Client: This site on a bacterial Rieske domain-containing protein offers exposed strand edges and greasy side chains bordered by acidic ones. How does a 75-residue minibinder satisfy backbone hydrogen bonds, nonpolar surface and charge together?

The target is: MALFNLDGRFYAIDNTCAHRGGPLGEGDLEGRIVACPWHGWRWDVTTGANANNPGLKVACFPVIVENGAIFVEIPQ

The starting binder is: PSSSYLLIAILIADPEDEDFEEKLKEFKEAFIKRYKKRYGEDIDISDDDMKVYHSENENIIASVNYDAIFIVIVQ

In silico complex, binder last:
Amino acid sequence: MALFNLDGRFYAIDNTCAHRGGPLGEGDLEGRIVACPWHGWRWDVTTGANANNPGLKVACFPVIVENGAIFVEIPQ
Amino acid sequence: PSSSYLLIAILIADPEDEDFEEKLKEFKEAFIKRYKKRYGEDIDISDDDMKVYHSENENIIASVNYDAIFIVIVQ
């Protein structure tokens, strides 16, 4: 799981890039787009969609903020 | 990814703050309550169940692989 903060809004996606498994949380974030550090594939962290091929997605996870804590629910 | 947890909890806190132990206590209680609400079961959390991370990026809070409950310290 990779957790992002965009202007006070939290977004959680699968940390595993759908290309070859690169760690998206270690990539380069510009706006809402993270570039995978391995091969530079670009993902919208708000939707999980690949920026160049919208048919490709990584999983997005619901984020709940409650009493100063952040909860991320991972479906099985 | 394989995960032994269905619920990940993150506390953004500074251990040097005077109220850190109170925040940590409240965080553990909130997780136990939410876990019980979601799964109908009580859970016991030890300090060994929690991972501490230091974030260097204000926009990338955590990058973890689904096998622990997390405390993230963002300074």

Consultant: The starting design lays its first strand alongside target residues 70 to 74 and its third along target residues 1 to 5, while a helix covers the target's Phe71. Every structure and binding verdict here comes from computation, with nothing measured.

Client: Take Leu6→Ile/Ala9→Lys/Ile60→Leu. The binder's Leu6 pairs with target Ile74 and touches Gln76, Ala9 rests on target Phe71, and Ile60 meets target Phe4, Gly25 and Leu29.

Consultant: It ranks far below the start, which stays the incumbent, our best so far. No reliable pose emerges. A lysine against an aromatic patch may be costly, but any of the mutations could be responsible.

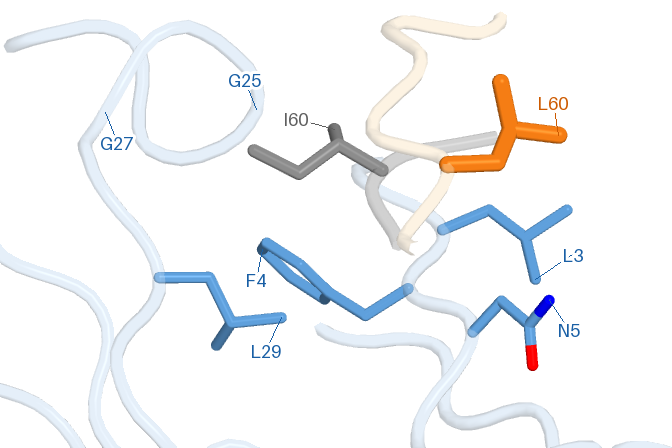
Ile60→Leu near target Phe4, Gly25 and Leu29, with the old side chain gray, the new one orange and target residues blue. The close-ups each come from a single predicted structure, whose polar contacts are dashed; a bond that most other predictions lack is treated as absent in the text.

Client: What about Ile12→Lys/Phe31→Thr? Ile12 lies against target Phe10 and Ile70, and Phe31 against target Phe71.

Consultant: The modelled interface deteriorates. Neither replacement keeps a steady contact, and the binder shifts, with its Ser4 replacing Leu6 as the partner of target Ile74. Those nonpolar side chains probably help hold the strand in register.

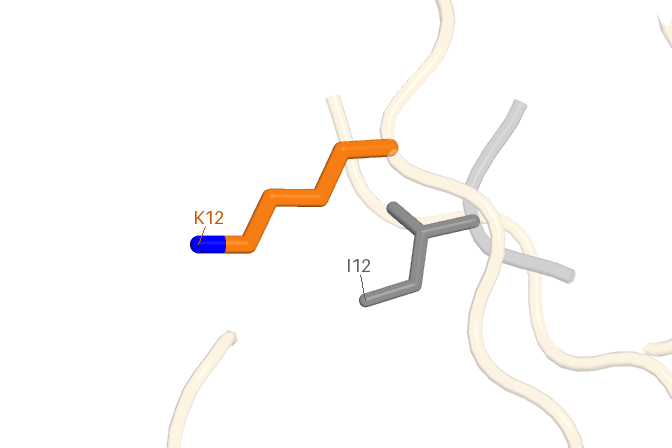
Ile12→Lys, with the old binder laid onto the new pose and no target residue near enough to draw.

Client: And Glu56→Lys/Tyr66→Glu? Glu56 has no steady partner, while Tyr66 touches target Met1, Phe61 and Ile74 and hydrogen-bonds to Asp14.

Consultant: This ranks far higher and becomes the incumbent. Lys56 forms a salt bridge with target Asp28 and hydrogen-bonds to the backbone of Glu26 and Gly27, while the binder's Glu66 makes no lasting contact. A positive charge facing this acidic stretch is the likely benefit, though the mutations are not separated.

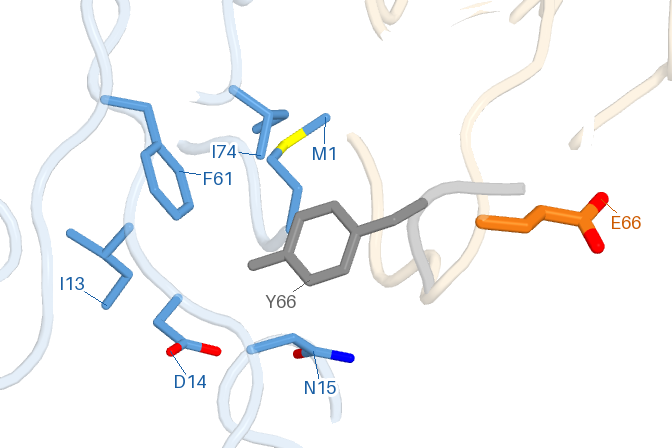
Tyr66→Glu with target Met1, Asp14, Phe61 and Ile74.

Client: From there, Glu58→His/Ile60→Lys? Glu58 only grazes target Asn5, and Ile60 sits against target Phe4, Gly25 and Leu29.

Consultant: It scores far below the incumbent. His58 is equally peripheral. Lys60 keeps target Phe4 and Leu29 and bonds to the Gly27 backbone, but the binder's Lys56 loses its bonds. The two lysines may compete for the same stretch.

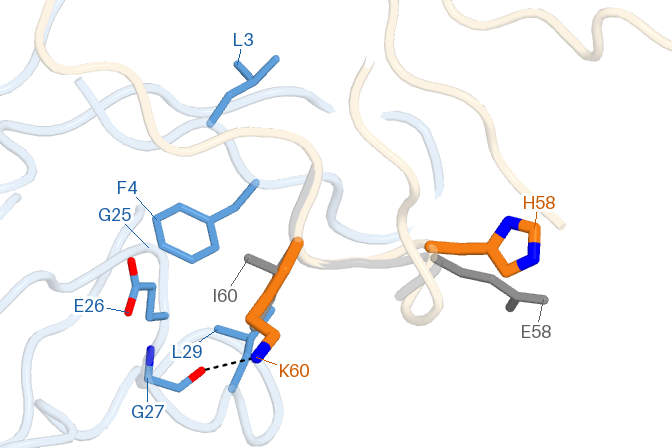
Ile60→Lys and Glu58→His with target Phe4, Gly27 and Leu29.

Client: Next is Arg34→Gly/Glu58→Tyr. Arg34 lies across target Ile64 and Phe71 and forms salt bridges with Glu66 and Glu73; Glu58 brushes target Asn5.

Consultant: The design ranks far lower, without a dependable pose. Glycine removes both the packing and the charge pairing, and may loosen the helix, although Tyr58 could contribute.

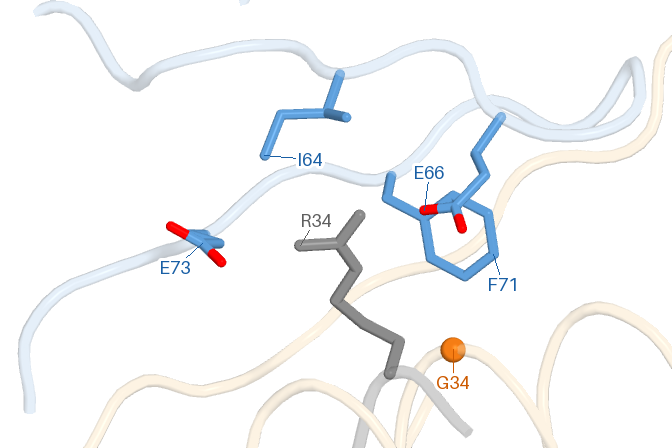
Arg34→Gly with target Ile64, Glu66, Phe71 and Glu73.

Client: How does Ile10→Tyr/Ile60→Ala fare? Ile10 pairs with and leans on target Ile70, and Ile60 covers target Phe4, Gly25 and Leu29.

Consultant: It scores below the incumbent. Tyr10 reaches further, adding target Met1, Leu3 and Val72, but Ala60 retains only Phe4, and the binder's Lys56 lets go. The extra aromatic contact apparently fails to offset those losses.

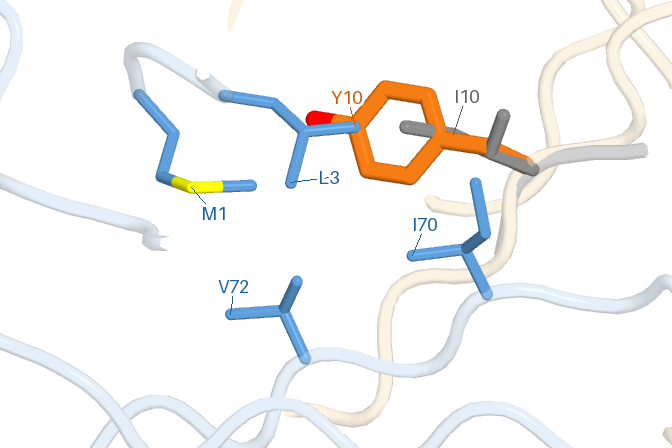
Ile10→Tyr with target Met1, Leu3, Ile70 and Val72.

Client: Consider Lys56→Glu/Glu58→Val/Ala62→Arg. Lys56 holds target Glu26, Gly27 and Asp28, Glu58 skims target Asn5, and Ala62 pairs with target Leu3.

Consultant: The modelled interface deteriorates sharply. Glu56 has no steady partner, and Val58 remains marginal. Arg62 gains a salt bridge to target Glu26 but loses the Leu3 pairing, suggesting that a new charge pair cannot replace the strand bond and the lysine together.

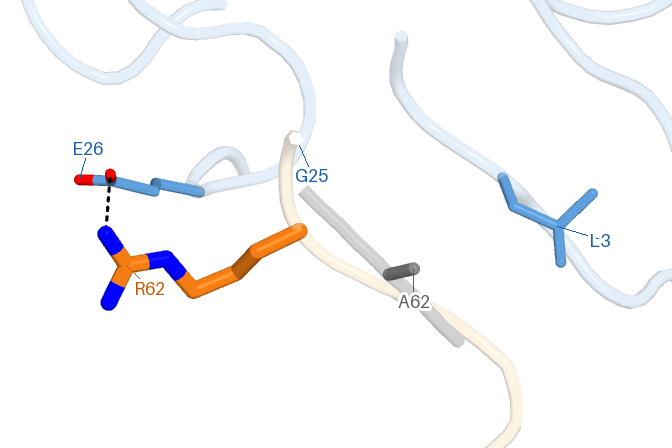
Ala62→Arg with target Leu3, Gly25 and Glu26.

Client: Then Leu6→Asp/Lys56→Ile/Ile60→Val? Leu6 touches target Gln76, Lys56 binds target residues 26 to 28, and Ile60 meets target Phe4, Gly25 and Leu29.

Consultant: That ranks lower. Asp6 hydrogen-bonds to target Gln76 and the Ile74 backbone, but Ile56 makes no steady contact and the shorter Val60 misses Leu29. Lost charge and reach plausibly outweigh the gain.

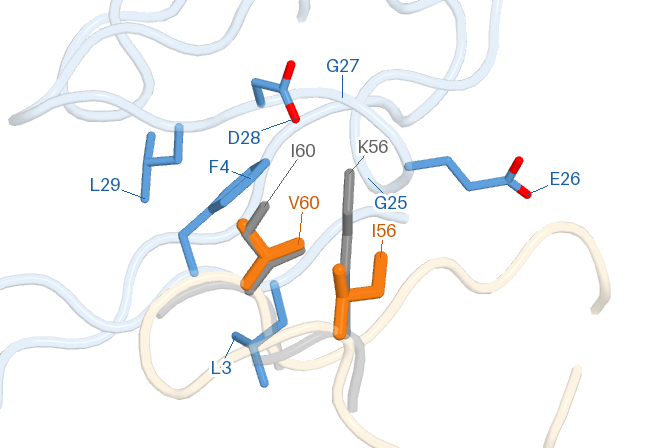
Ile60→Val and Lys56→Ile with target Phe4, Gly25, Asp28 and Leu29.

Client: What of Ala62→Gly/Val64→Ile? These residues make backbone bonds to target Leu3 and Met1, respectively.

Consultant: The pair scores far below the incumbent, and the pose becomes uncertain. Glycine's flexibility may weaken the third strand.

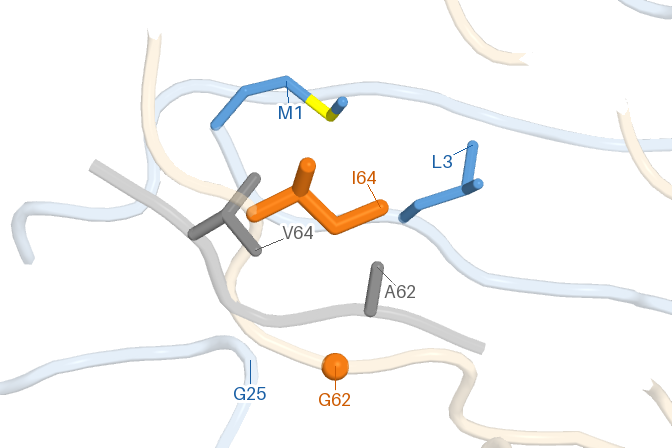
Ala62→Gly and Val64→Ile with target Met1, Leu3 and Gly25.

Client: Now Lys56→His/Asn59→Arg/Ile60→Phe. Lys56 grips target residues 26 to 28, Asn59 bonds to the target's Asn5 backbone, and Ile60 contacts target Phe4, Gly25 and Leu29.

Consultant: It ranks much lower. Arg59 keeps the backbone pairing and touches target Leu29, which Phe60 no longer does. His56 finds no partner, probably because histidine is shorter and mostly uncharged.

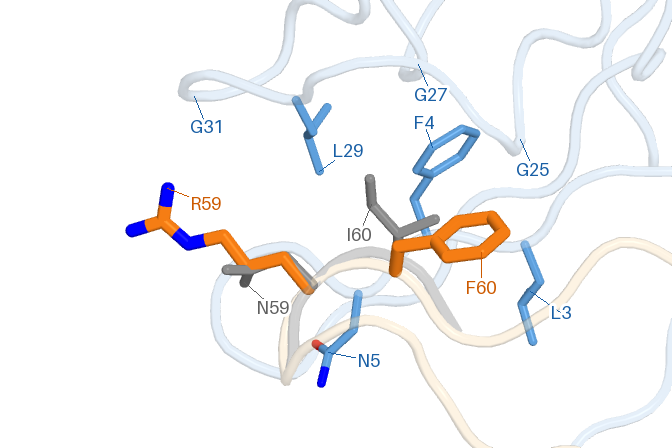
Asn59→Arg and Ile60→Phe with target Phe4, Asn5 and Leu29.

Client: And Asn59→Asp/Val64→Ile/Ile69→Pro? Asn59 bonds to target Asn5 through both backbone and side chain, Val64 pairs with target Met1, and Ile69 has no steady partner.

Consultant: The modelled interface improves, making this the incumbent. Asp59 and Ile64 keep their backbone pairings, and Pro69 stays off the target. Elsewhere, the binder's Ser4 pairs with target Gln76, Ile10 reaches target Leu3, and Lys56 settles against target Glu26. The mutated residues' own contacts do not explain the gain. Ile64 is evidently tolerable here, which points suspicion at Gly62 in the earlier pair.

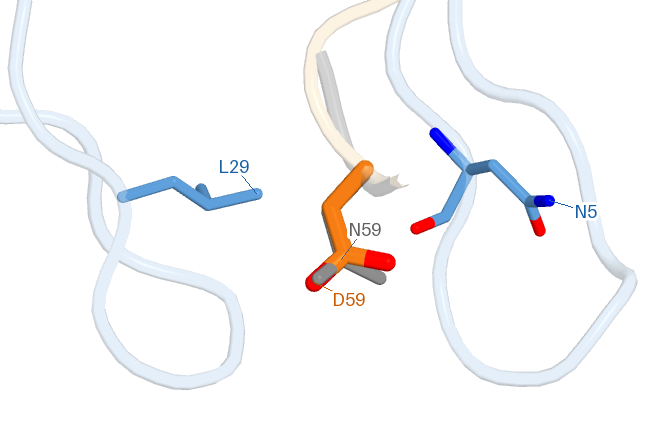
Asn59→Asp with target Asn5 and Leu29.

Client: On that background, Ser4→Gly/Leu6→Arg/Ala30→Glu? Ser4 pairs with target Gln76, Leu6 pairs with target Ile74 and touches Gln76, and Ala30 grazes target Asn67, Ala69 and Phe71.

Consultant: This falls far below the incumbent in rank. Gly4 and Arg6 preserve the old contacts, while Glu30 has no steady one. The binder's Arg34 leaves target Ile64 and Lys56 loosens, hinting at a wider disturbance.

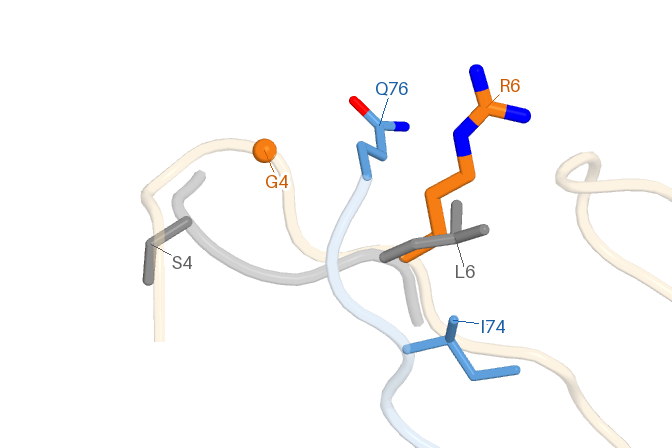
Leu6→Arg and Ser4→Gly with target Ile74 and Gln76.

Client: How about Leu7→Met/Ala62→Lys/Ser63→Thr? Leu7 rests on target Phe71, Ala62 pairs with target Leu3, and Ser63 bonds to target Asn15 and touches Gly25.

Consultant: The modelled interface deteriorates greatly. Thr63 keeps target Asn15 and adds Met1, but Met7 only skims Phe71, Lys62 loses the Leu3 pairing, and Lys56 loses its backbone partners. As with arginine, a long side chain at 62 seems to unsettle the strand.

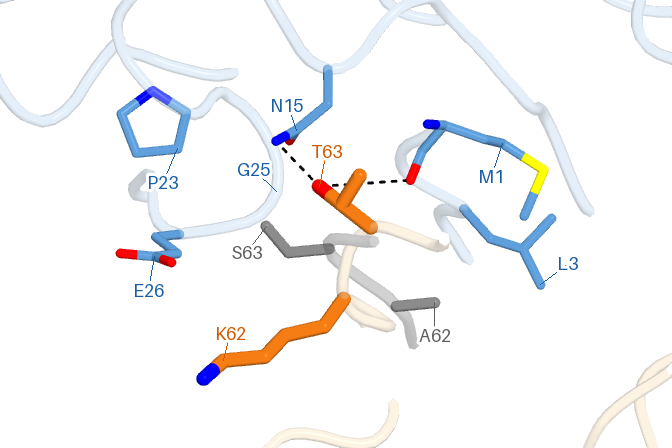
Ser63→Thr and Ala62→Lys with target Met1, Leu3, Asn15 and Glu26.

Client: Take Leu11→Met/Ala62→Gly. Leu11 just brushes target Gly68, and Ala62 pairs with target Leu3.

Consultant: It ranks far lower, with no trustworthy pose. Gly62 is again the suspect, though Met11 might disturb the binder's own fold.

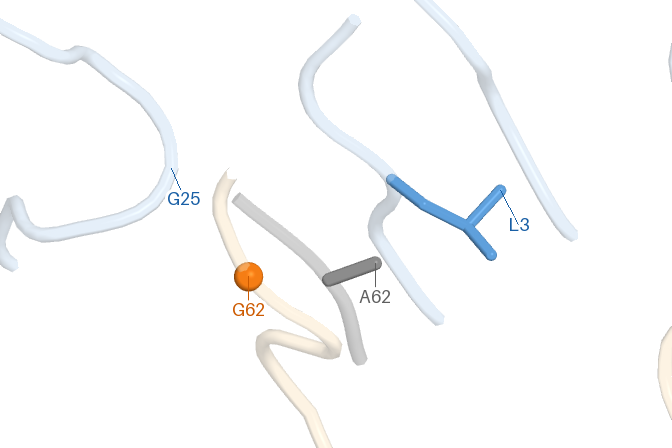
Ala62→Gly with target Leu3 and Gly25.

Client: And Leu6→Arg/Ala62→Gly? Leu6 meets target Ile74 and Gln76, and Ala62 bonds to the target's Leu3 backbone.

Consultant: The score lands far below the incumbent's. Both positions keep their contacts, yet the binder's Lys56 slips from target Glu26 and Gly27. Glycine can therefore make the strand bond, and any cost may lie in flexibility.

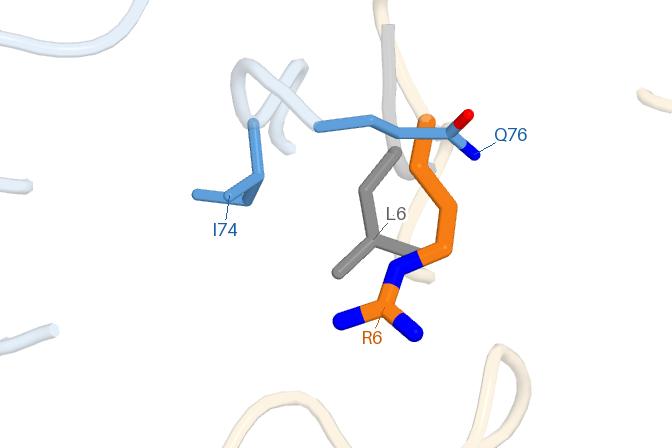
Leu6→Arg with target Ile74 and Gln76.

Client: What about Leu6→Arg/Ile45→Val? Leu6 contacts target Ile74 and Gln76, while Ile45 has no steady target partner.

Consultant: Here the modelled interface deteriorates sharply. Neither new residue holds the target, and Lys56 again loses its backbone bonds. With the other mutation conservative, Arg6 is the likelier cause, though it is not isolated.

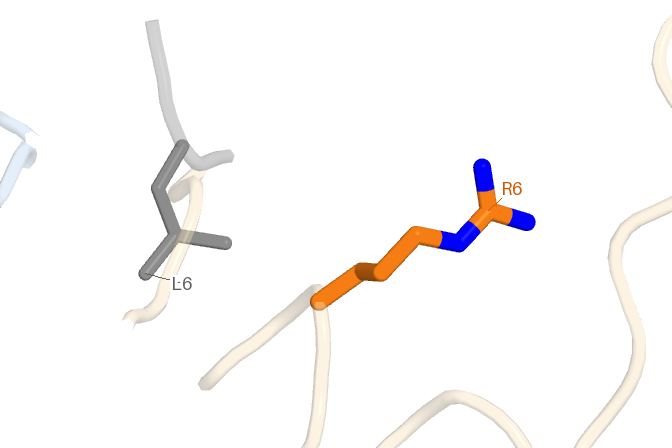
Leu6→Arg, with the old binder laid onto the new pose and no target residue close enough to show.

Client: Then Leu6→Arg/Ala30→Glu? Leu6 has those same partners, and Ala30 lightly touches target Asn67, Ala69 and Phe71.

Consultant: It ranks far lower. Arg6 keeps its contacts, and Glu30 meets target Phe71 but sits near the target's Glu66. Repulsion may contribute, although the other Glu30 design shows no such approach. Contacts alone do not explain why every Arg6 design ranks poorly.

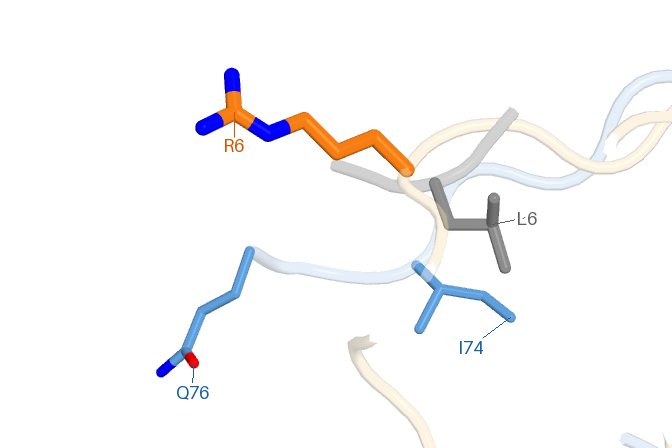
Leu6→Arg beside target Ile74 and Gln76.

Client: Consider Arg34→His/Arg38→Glu/Ile60→Ala. Arg34 covers target Ile64 and Phe71 and pairs with Glu66, Arg38 forms a salt bridge with target Glu73, and Ile60 meets target Phe4, Gly25 and Leu29.

Consultant: This scores far below the incumbent. His34 keeps target Phe71 but only hydrogen-bonds to Glu66, Glu38 faces the like charge of target Glu73, and Ala60 retains just Phe4. Lost charge pairing and lost packing probably add together.

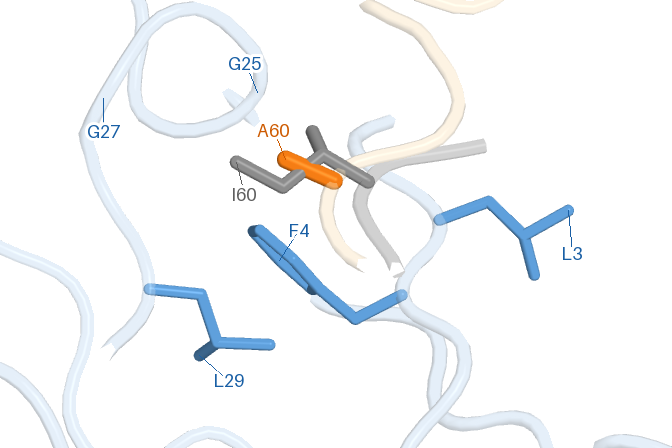
Ile60→Ala with target Phe4, Gly25 and Leu29.

Client: Which design comes out best?

Consultant: The one carrying Glu56→Lys/Asn59→Asp/Val64→Ile/Tyr66→Glu/Ile69→Pro, which ranks far higher than the start and has a confidently predicted interface.

Its sequence is: PSSSYLLIAILIADPEDEDFEEKLKEFKEAFIKRYKKRYGEDIDISDDDMKVYHSKNEDIIASINEDAPFIVIVQ

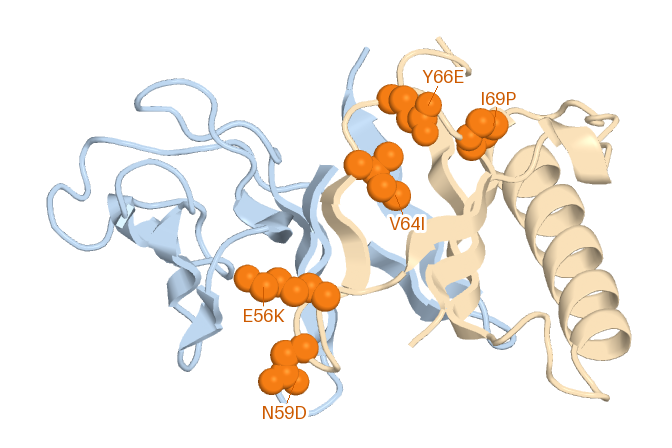
The final complex, with the target pale blue, the binder pale orange and side chains that differ from the start as orange spheres.

Client: So what does this target want?

Consultant: The predictions favor backbone pairing along both target strands, through binder positions 4, 6, 8 and 10 on one side and 59, 61, 62 and 64 on the other. They favor nonpolar cover, with Leu7, Ala9 and Phe31 over target Phe71, Ile12 against target Phe10 and Ile70, and Ile60 spanning target Phe4, Gly25 and Leu29. Long positive side chains suit the acidic border: Lys56 for target Asp28, and Arg34 and Arg38 for target Glu66 and Glu73.

They disfavor glycine or long basic residues in place of Ala62, arginine at 6, acids at 30 or 38, and each replacement tried for Ile60. Since every design combines mutations, these preferences remain inferences.